Recognition of a NIL domain by an antibody Fv

A surface that mixes helix, strand and loop poses several chemical problems at once. Its charges need partners, its nonpolar patches need cover, and its exposed backbone needs hydrogen bonds to replace those made with water. The surface in this case belonged to a NIL domain-containing protein from Actinomycetota. All structures and effects on binding described here came from computational prediction, and none from experiment.

Target sequence: MTTSQRLFVSFPEALVDRPMVYEIIKRFDVIPSIRRANVEEHSGWTILEISGEAQSIADSIAYLEELGCTVNQMEGDVLQG

Starting antibody, heavy-chain and light-chain variable domains: VH: EVQLVESGGGVVQPGRSLRLSCAASGFTISSAHMHWVRQAPGKGPEWVAVIYLIPGDTHSADSVKGRFTISRDNSFNTLYLQMNSLGPEDTAVYYCARDKPRTGGRTRGNALDFWGQGTLVTVSS VL: QSVLTQPPSVSGAPGQRVTISCTGSSSNDLRYVPVHWYQQLPGRAPKLLIFDNNKRPSGVPDRFSGSKSGTSASLAITGLQTEDEAYYYCQSLDYNKHHLVFGGGTKVTVL

In silico complex, binder last:
């Protein structure tokens, strides 16, 4: 079942030049859409809306976190915690 | 039982170096992002540095960048902080802390779920 | 100055409810990042009290609760006890620098 999540993703300096969006597409067969982005010389953040199978989205989030990103769920989440 | 034990603190003169160690038990140190956090006398905590799961990936506060290096040795399950060019502003209790691992695939928010007891570093002439 | 603003102190009698605020800034908007809370007893390391805005780790009594509304977060302590006298810190992420940041702390005094 295809679903989507809107995520706020913050990343440290080591990841600024890393093509993380390409990597999650390639590895997990998800469809990310960049809603906003701010990239500084030494850090950055982006708002991604990721569509795909629920497990593929979860795997994408885990991958980003392993790299060093902080990933936080935003509006568009069906369940409120 | 998760435990973190810092050592290597002491009194040093400005411009000198120290290396702090943090021995971990009850978990594998390479399975979590690990942090150093310091607390100057009478002040709140100040984040210092993190080492991520991916080898070689580290990040640090602007106040210590270029002077402090976080590292780990997985065979000894130990985290390190190499502190060079120390000044009086570096005087603090230094804690190592574990970044809370993911539970059930939920997004991790950089909460520090276990802290050591701390080791005191005093920089004075 | 701390990126996260907390009142320097709050006080209450045993059994009362106290709350501690934690406010971000326009450049560090707490709507985008989770807030965590720590208790620091005198002479001890901080201890995680609340994570992800409102979740309690195992072993933390349910009289401690957290919430976040807009750009402000709050820690509530109900049924205040003498052992709750401590410093409390909020913590989040400065997402512009990707740095963990702490509030300046709030001393809770039990009258």
């Amino acid at each position: 079942m295809t679903t989507s999540q809107r995520l706020f993703v913050s990343f440290p300096e080591a990841l600024v030049d890393r093509p993380m969006v390409y990597e999650i597409i390639k590895r997990f067969d998800v469809i990310p859409s960049i809603r906003r982005a701010n990239v500084e010389e030494h850090s950055g953040w982006t708002i991604l809306e990721i569509s795909g199978e629920a497990q593929s989205i979860a795997d994408s989030i885990a991958y980003l976190e392993e790299l060093g990103c902080t990933v936080n769920q935003m509006e568009g989440d069906v369940l409120q915690g | 039982e998760v435990q973190l034990v810092e050592s290597g603190g002491g009194v040093v003169q400005p411009g000198r170096s120290l290396r702090l160690s943090c021995a971990a038990s009850g978990f594998t140190i390479s399975s979590a992002h690990m942090h150093w956090v310091r607390q100057a006398p009478g002040k709140g905590p100040e984040w210092v540095a993190v080492i991520y799961l991916i080898p070689g990936d580290t990040h640090s506060a602007d106040s210590v960048k270029g002077r402090f290096t976080i590292s780990r040795d997985n065979s000894f399950n130990t985290l390190y902080l190499q502190m060079n060019s120390l000044g009086p502003e570096d005087t603090a209790v230094y804690y190592c802390a574990r970044d809370k691992p993911r539970t059930g695939g939920r997004t991790r928010g950089n909460a520090l779920d276990f802290w050591g007891q701390g080791t005191l570093v005093t920089v004075s002439s | 100055q701390s990126v996260l603003t907390q009142p320097p102190s709050v006080s209450g009698a045993p059994g009362q409810r106290v709350t501690i605020s934690c406010t971000g800034s326009s450049s560090n908007d707490l709507r985008y990042v989770p807030v965590h809370w720590y208790q620091q007893l005198p002479g001890r390391a901080p201890k995680l009290l609340i994570f992800d805005n409102n979740k309690r780790p195992s072993g933390v009594p349910d009289r401690f609760s957290g919430s976040k509304s807009g750009t402000s977060a709050s820690l509530a302590i109900t049924g205040l006890q003498t052992e709750d006298e401590a410093y409390y810190y909020c913590q989040s992420l400065d997402y512009n620098k990707h740095h963990l940041v702490f509030g300046g702390g709030t001393k809770v005094t039990v009258l």

Residues are numbered sequentially along each chain, without an antibody numbering scheme. Each round mutated the best design so far, called the parent, and was compared with it.

Round 1. Heavy-chain T107S + light-chain H98L sent predicted binding far below the parent's. The variant had no reliable pose. In CDR-H3, T107 had only grazed the target, whereas H98 in CDR-L3 had hydrogen-bonded to target S10 and the backbone of G68 while lying against F11, P12, C69 and T70. Leucine cannot form those side-chain bonds, making H98L the likelier cause, although the mutations were not tested separately. Both were discarded.

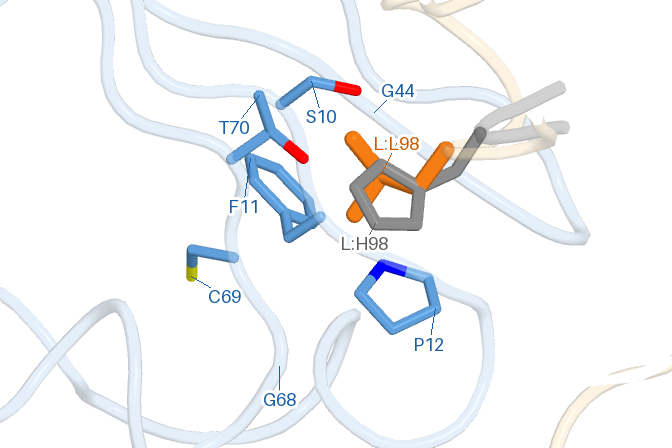
Light-chain H98L, laid onto the parent's pose near target S10, P12, G68 and T70, with the old side chain gray, the new one orange and target residues blue. These views use one predicted model apiece and draw its polar contacts as dashes; some don't hold up in repeat predictions, and the text doesn't count them.

Round 2. Carrying heavy-chain N110Y + light-chain Y95S, the antibody was expected to attach much less firmly. It could not be placed with confidence. N110 in CDR-H3 had hydrogen-bonded to target T70, and Y95 in CDR-L3 had rested against target F8 and W45. Crowding at the first position or loss of aromatic cover at the second could account for the result. The parent was kept.

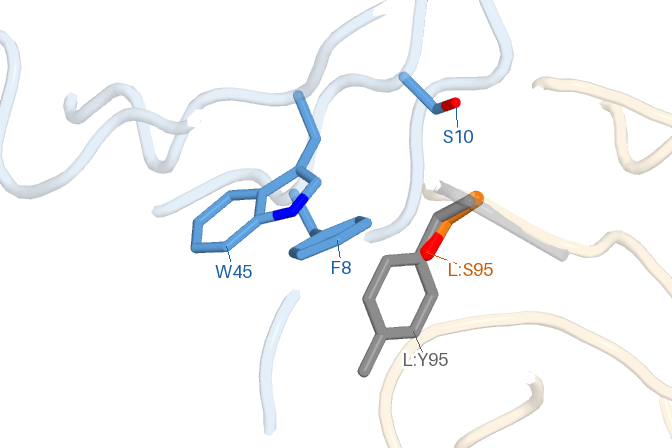
Light-chain Y95S beside target F8, S10 and W45.

Round 3. The model estimated that heavy-chain Y52R + T107Y greatly diminished binding. Again no dependable pose emerged. Y52 in CDR-H2 had lain against target P12 and G68, loop residues that offer arginine no countercharge. Tyrosine at heavy-chain 107 also added bulk close to the target, so the fault could not be assigned. Neither mutation was retained.

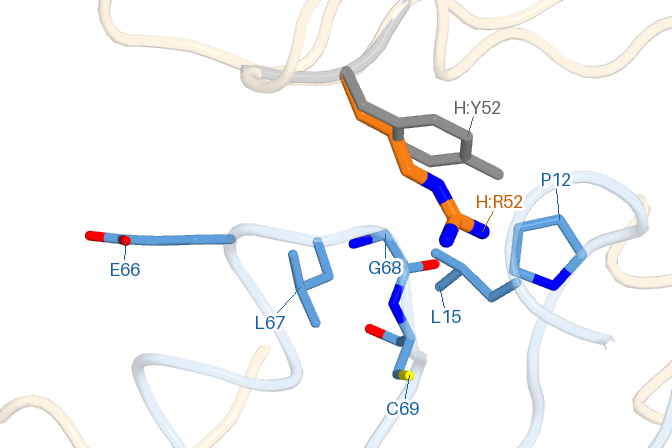
Heavy-chain Y52R, laid onto the parent's pose near target P12, L67 and G68.

Round 4. As a result of heavy-chain I54L + light-chain P34K, predicted affinity was gained. In CDR-H2, I54 had touched only target L67. Leucine also reached Y63 and E66 on the same helix and made a backbone-to-backbone hydrogen bond with E66, perhaps because branching farther from the main chain let it settle closer. Nearby, heavy-chain D57 came into contact with target A14. Light-chain K34 in CDR-L1 lay against target N72, as proline had. The contacts pointed toward the leucine without proving its role, and the pair entered the new parent together.

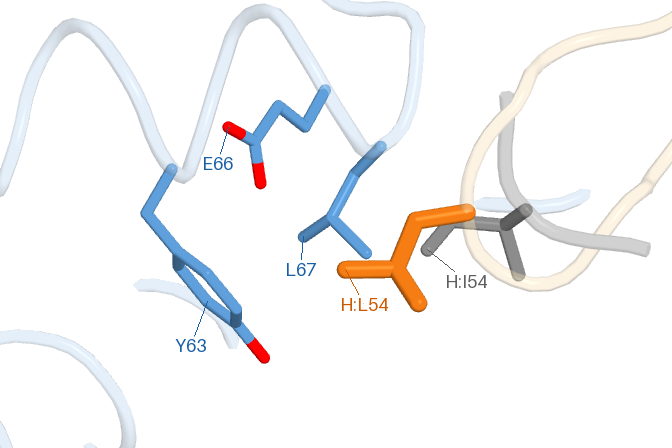
Heavy-chain I54L beside target Y63, E66 and L67.

Round 5. Weaker binding was computed for heavy-chain N110H + light-chain Y95F. Phenylalanine preserved the contacts with target F8 and W45 and the backbone hydrogen bond to S10. Histidine still touched target T70 but lacked the asparagine's hydrogen bond. That missing bond was the more evident explanation, though a role for the tyrosine hydroxyl could not be excluded. The parent stood.

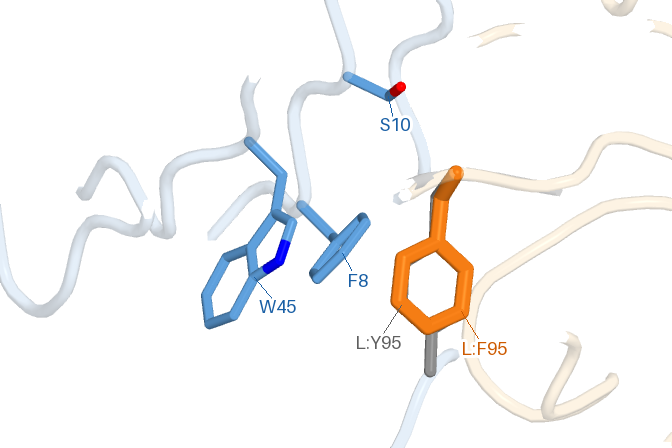
Light-chain Y95F with target F8, S10 and W45.

Round 6. Heavy-chain N110T + light-chain K34P marked a predicted regression from the parent. Threonine, like histidine, touched target T70 without hydrogen-bonding to it, suggesting that the reach and geometry of the asparagine amide mattered more than polarity alone. The restored proline still met target N72. Elsewhere, heavy-chain L54 lost contact with target L67, and heavy-chain R108 lost its backbone hydrogen bond to target E65. The cost could not be divided between the mutations, and both were dropped.

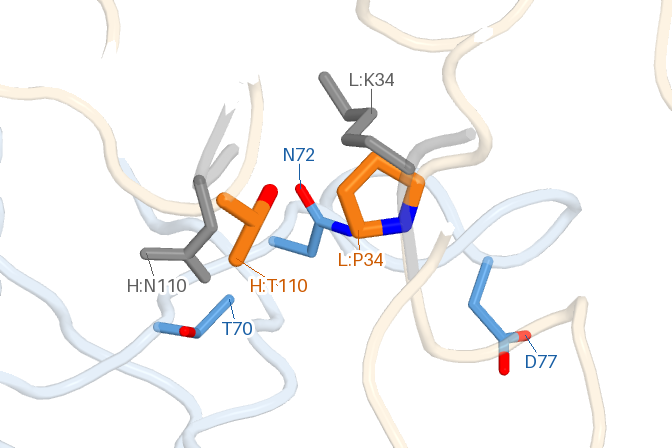
Light-chain K34P and heavy-chain N110T near target T70, N72 and D77.

Round 7. With heavy-chain R102N + light-chain K34N, modelled binding went down. R102 in CDR-H3 had touched target A62 and formed a salt bridge with E65, whereas the short, neutral asparagine made no lasting contact. Light-chain N34 gained a hydrogen bond to target N72, but heavy-chain L54 lost its packing against target E66. The new bond plausibly failed to repay the lost ion pair. The parent was unchanged.

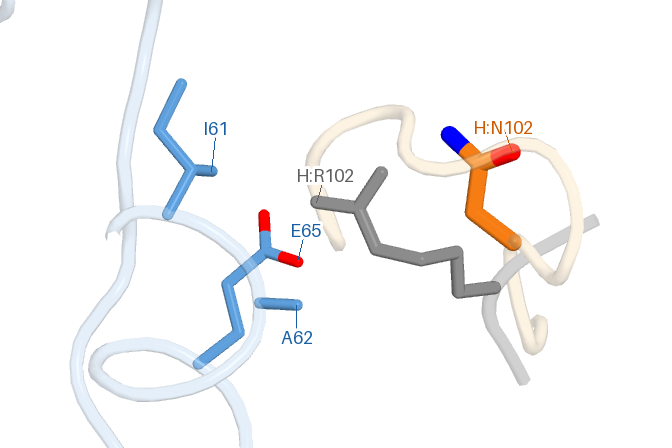
Heavy-chain R102N near target I61, A62 and E65.

Round 8. Carrying heavy-chain Y52N alone, the antibody was predicted to attach far less firmly. Asparagine kept the contact with target G68 but no longer reached P12. Heavy-chain H33 also lost its hydrogen bond to the backbone of target E65 and its contact with E66, and heavy-chain L54 lost its backbone bond to target E66. The tyrosine ring thus appeared both to cover the proline and to brace its neighbors against the helix. It was retained.

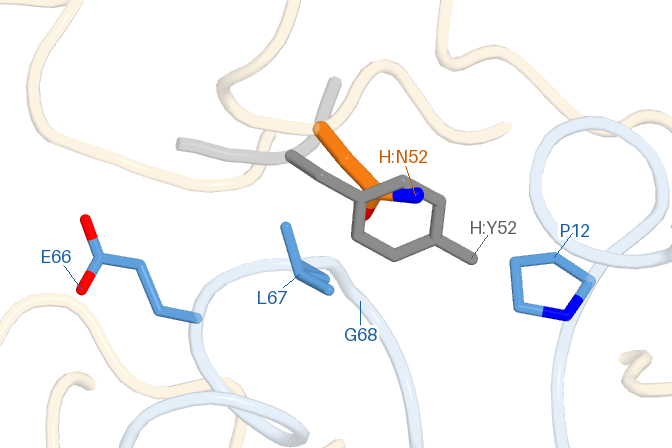
Heavy-chain Y52N with target P12, E66, L67 and G68.

Round 9. By the model's estimate, heavy-chain R108Y left binding essentially unchanged. This CDR-H3 arginine had lain against target E65 and hydrogen-bonded to it through the antibody's backbone. Tyrosine kept the packing and lost the bond. Unlike heavy-chain R102, R108 had formed no salt bridge, which may explain why its charge was dispensable. The mutation was not adopted.

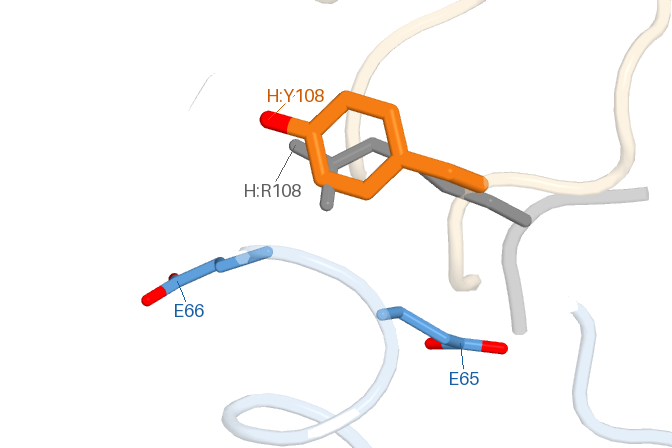
Heavy-chain R108Y beside target E65 and E66.

Round 10. As a result of light-chain Y32S, much predicted affinity was lost. No trustworthy pose remained. Y32 in CDR-L1 had covered target F8 and M74 while its backbone hydrogen-bonded to N72. Serine has the same backbone but cannot span a phenyl ring and a methionine, so the loss of nonpolar cover was the probable cause. Tyrosine stayed.

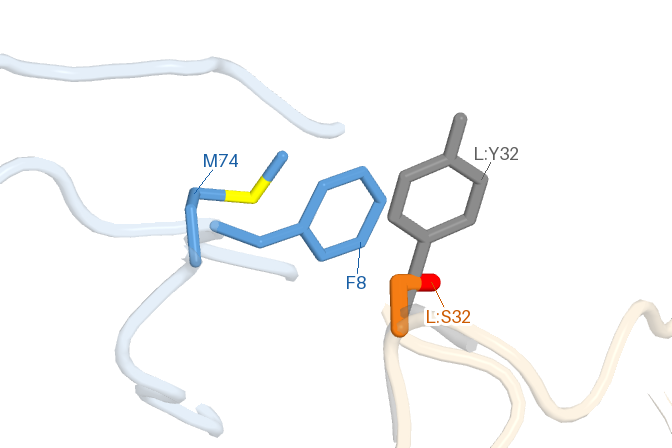
Light-chain Y32S, laid onto the parent's pose near target F8 and M74.

Round 11. Tighter binding was computed for heavy-chain P55D + R106G. P55 in CDR-H2 had only brushed target R18 and L67, while aspartate formed a salt bridge with R18. Position 106 in CDR-H3 made no persistent contact as either residue, and heavy-chain framework K65 gained a hydrogen bond to target H42. The new ion pair offered the simplest explanation, although glycine might have helped by altering its loop. Both mutations passed into the new parent.

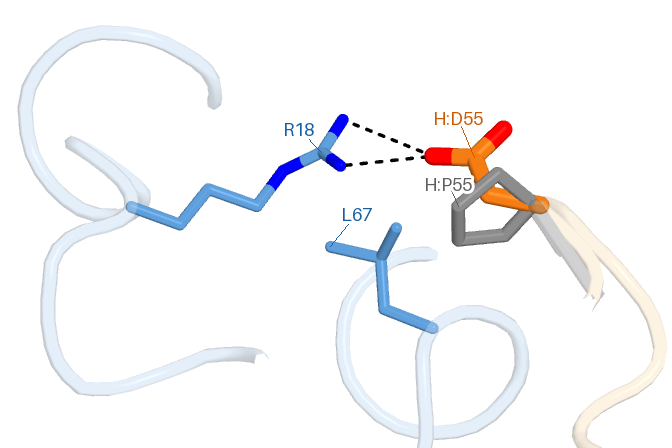
Heavy-chain P55D beside target R18 and L67.

Round 12. Light-chain L93Y marked a large predicted regression. Tyrosine touched target T70 just as this CDR-L3 leucine had, and the bond between heavy-chain K65 and target H42 disappeared. These contacts did not explain so large an effect, though the ring may have been too bulky for the space. Leucine was kept.

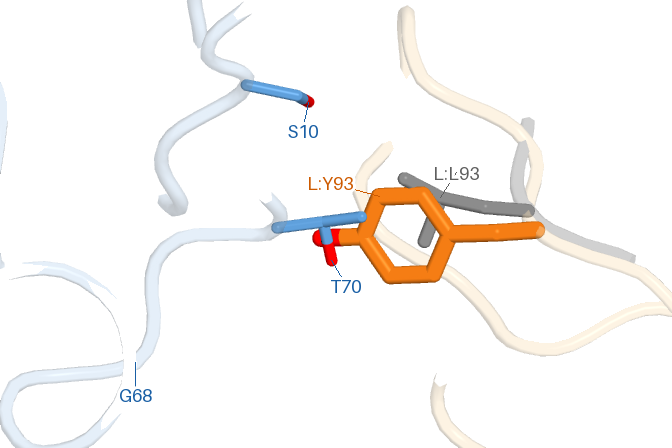
Light-chain L93Y near target S10, G68 and T70.

Round 13. With light-chain N53T, modelled binding stayed about level. Neither residue at this CDR-L2 position held any steady contact with the target. The bond from heavy-chain K65 to target H42 vanished here too, suggesting that it contributed little. The parent remained in place.

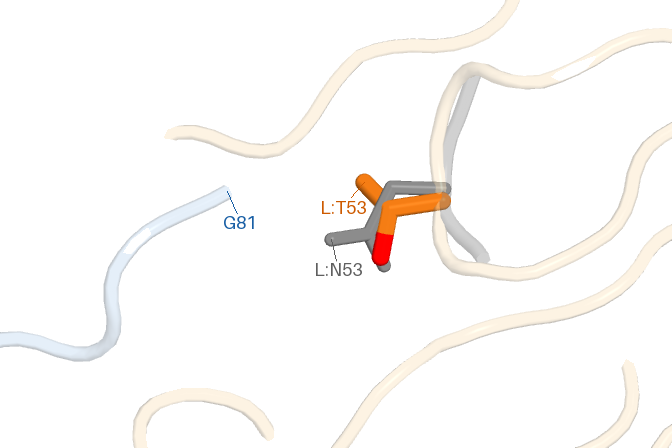
Light-chain N53T with target G81.

Round 14. Carrying heavy-chain Y52N, now tested in the newer parent, the antibody was expected to attach less firmly. Tyrosine had been touching target P12, L67 and G68, and asparagine kept only G68. The bond from heavy-chain K65 to target H42 was also lost. The penalty was milder than in round 8, and this time the neighbors held on to the helix, but the ring still appeared to matter. The mutation was again discarded.

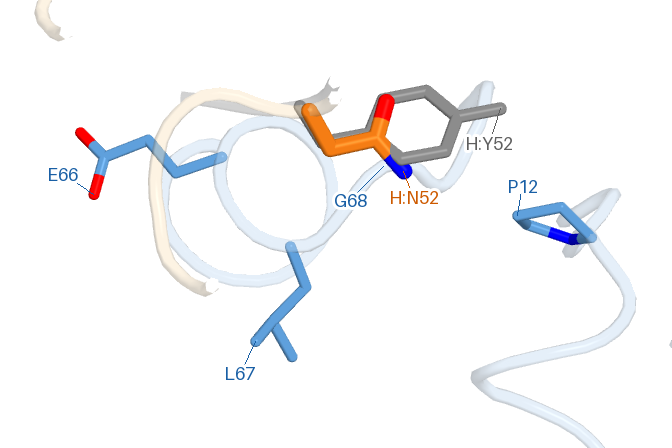
Heavy-chain Y52N in the newer parent, with target P12, E66, L67 and G68.

Round 15. The model estimated that heavy-chain D57Y boosted binding. This CDR-H2 aspartate had touched only target A14. Tyrosine extended across A14, L15, R18 and L67 and hydrogen-bonded to R18, although heavy-chain K65 lost its bond to target H42. A ring with a polar tip seemed well suited to a nonpolar patch bordered by arginine. The mutation was carried forward.

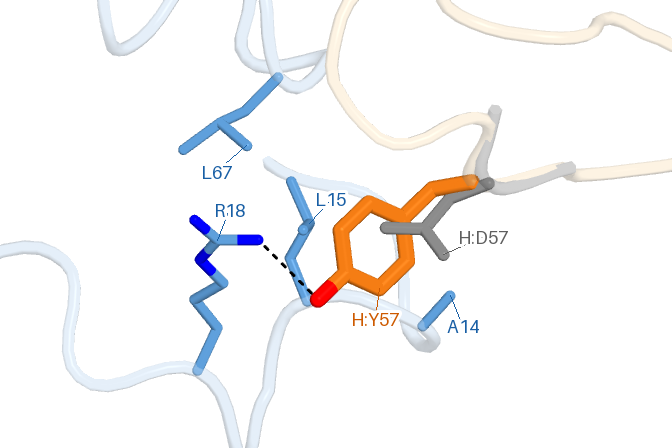
Heavy-chain D57Y with target A14, L15, R18 and L67.

The best design overall combined heavy-chain I54L + P55D + D57Y + R106G with light-chain P34K. It was predicted to bind far better than the starting antibody, and its interface was modelled with confidence.

Final sequences: VH: EVQLVESGGGVVQPGRSLRLSCAASGFTISSAHMHWVRQAPGKGPEWVAVIYLLDGYTHSADSVKGRFTISRDNSFNTLYLQMNSLGPEDTAVYYCARDKPRTGGGTRGNALDFWGQGTLVTVSS VL: QSVLTQPPSVSGAPGQRVTISCTGSSSNDLRYVKVHWYQQLPGRAPKLLIFDNNKRPSGVPDRFSGSKSGTSASLAITGLQTEDEAYYYCQSLDYNKHHLVFGGGTKVTVL

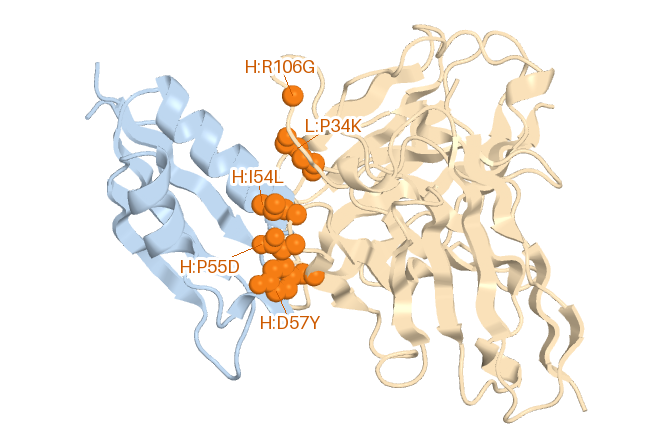
The whole final complex, with the target pale blue, the antibody pale orange and the side chains that differ from the start shown as orange spheres.

The predictions favored aromatic cover for this target's nonpolar patches: heavy-chain Y52 on target P12, heavy-chain Y57 across target A14, L15 and L67, and light-chain Y32 on target F8 and M74. With less certainty, because the mutations came in pairs, they also favored an aromatic residue at light-chain 95 against target F8 and W45, and leucine at heavy-chain 54 against the helix bearing target Y63 and L67.

The preferred polar partners, likewise inferred from paired mutations, were heavy-chain R102 for target E65, heavy-chain D55 for target R18, heavy-chain N110 for target T70, and light-chain H98 for target S10 and the G68 backbone. Heavy-chain 108 and light-chain 53 tolerated the substitutions tried. The predictions argued against shrinking the tyrosines at heavy-chain 52 and light-chain 32, enlarging light-chain L93 to tyrosine, or exchanging a well-placed hydrogen bond or salt bridge for simple proximity.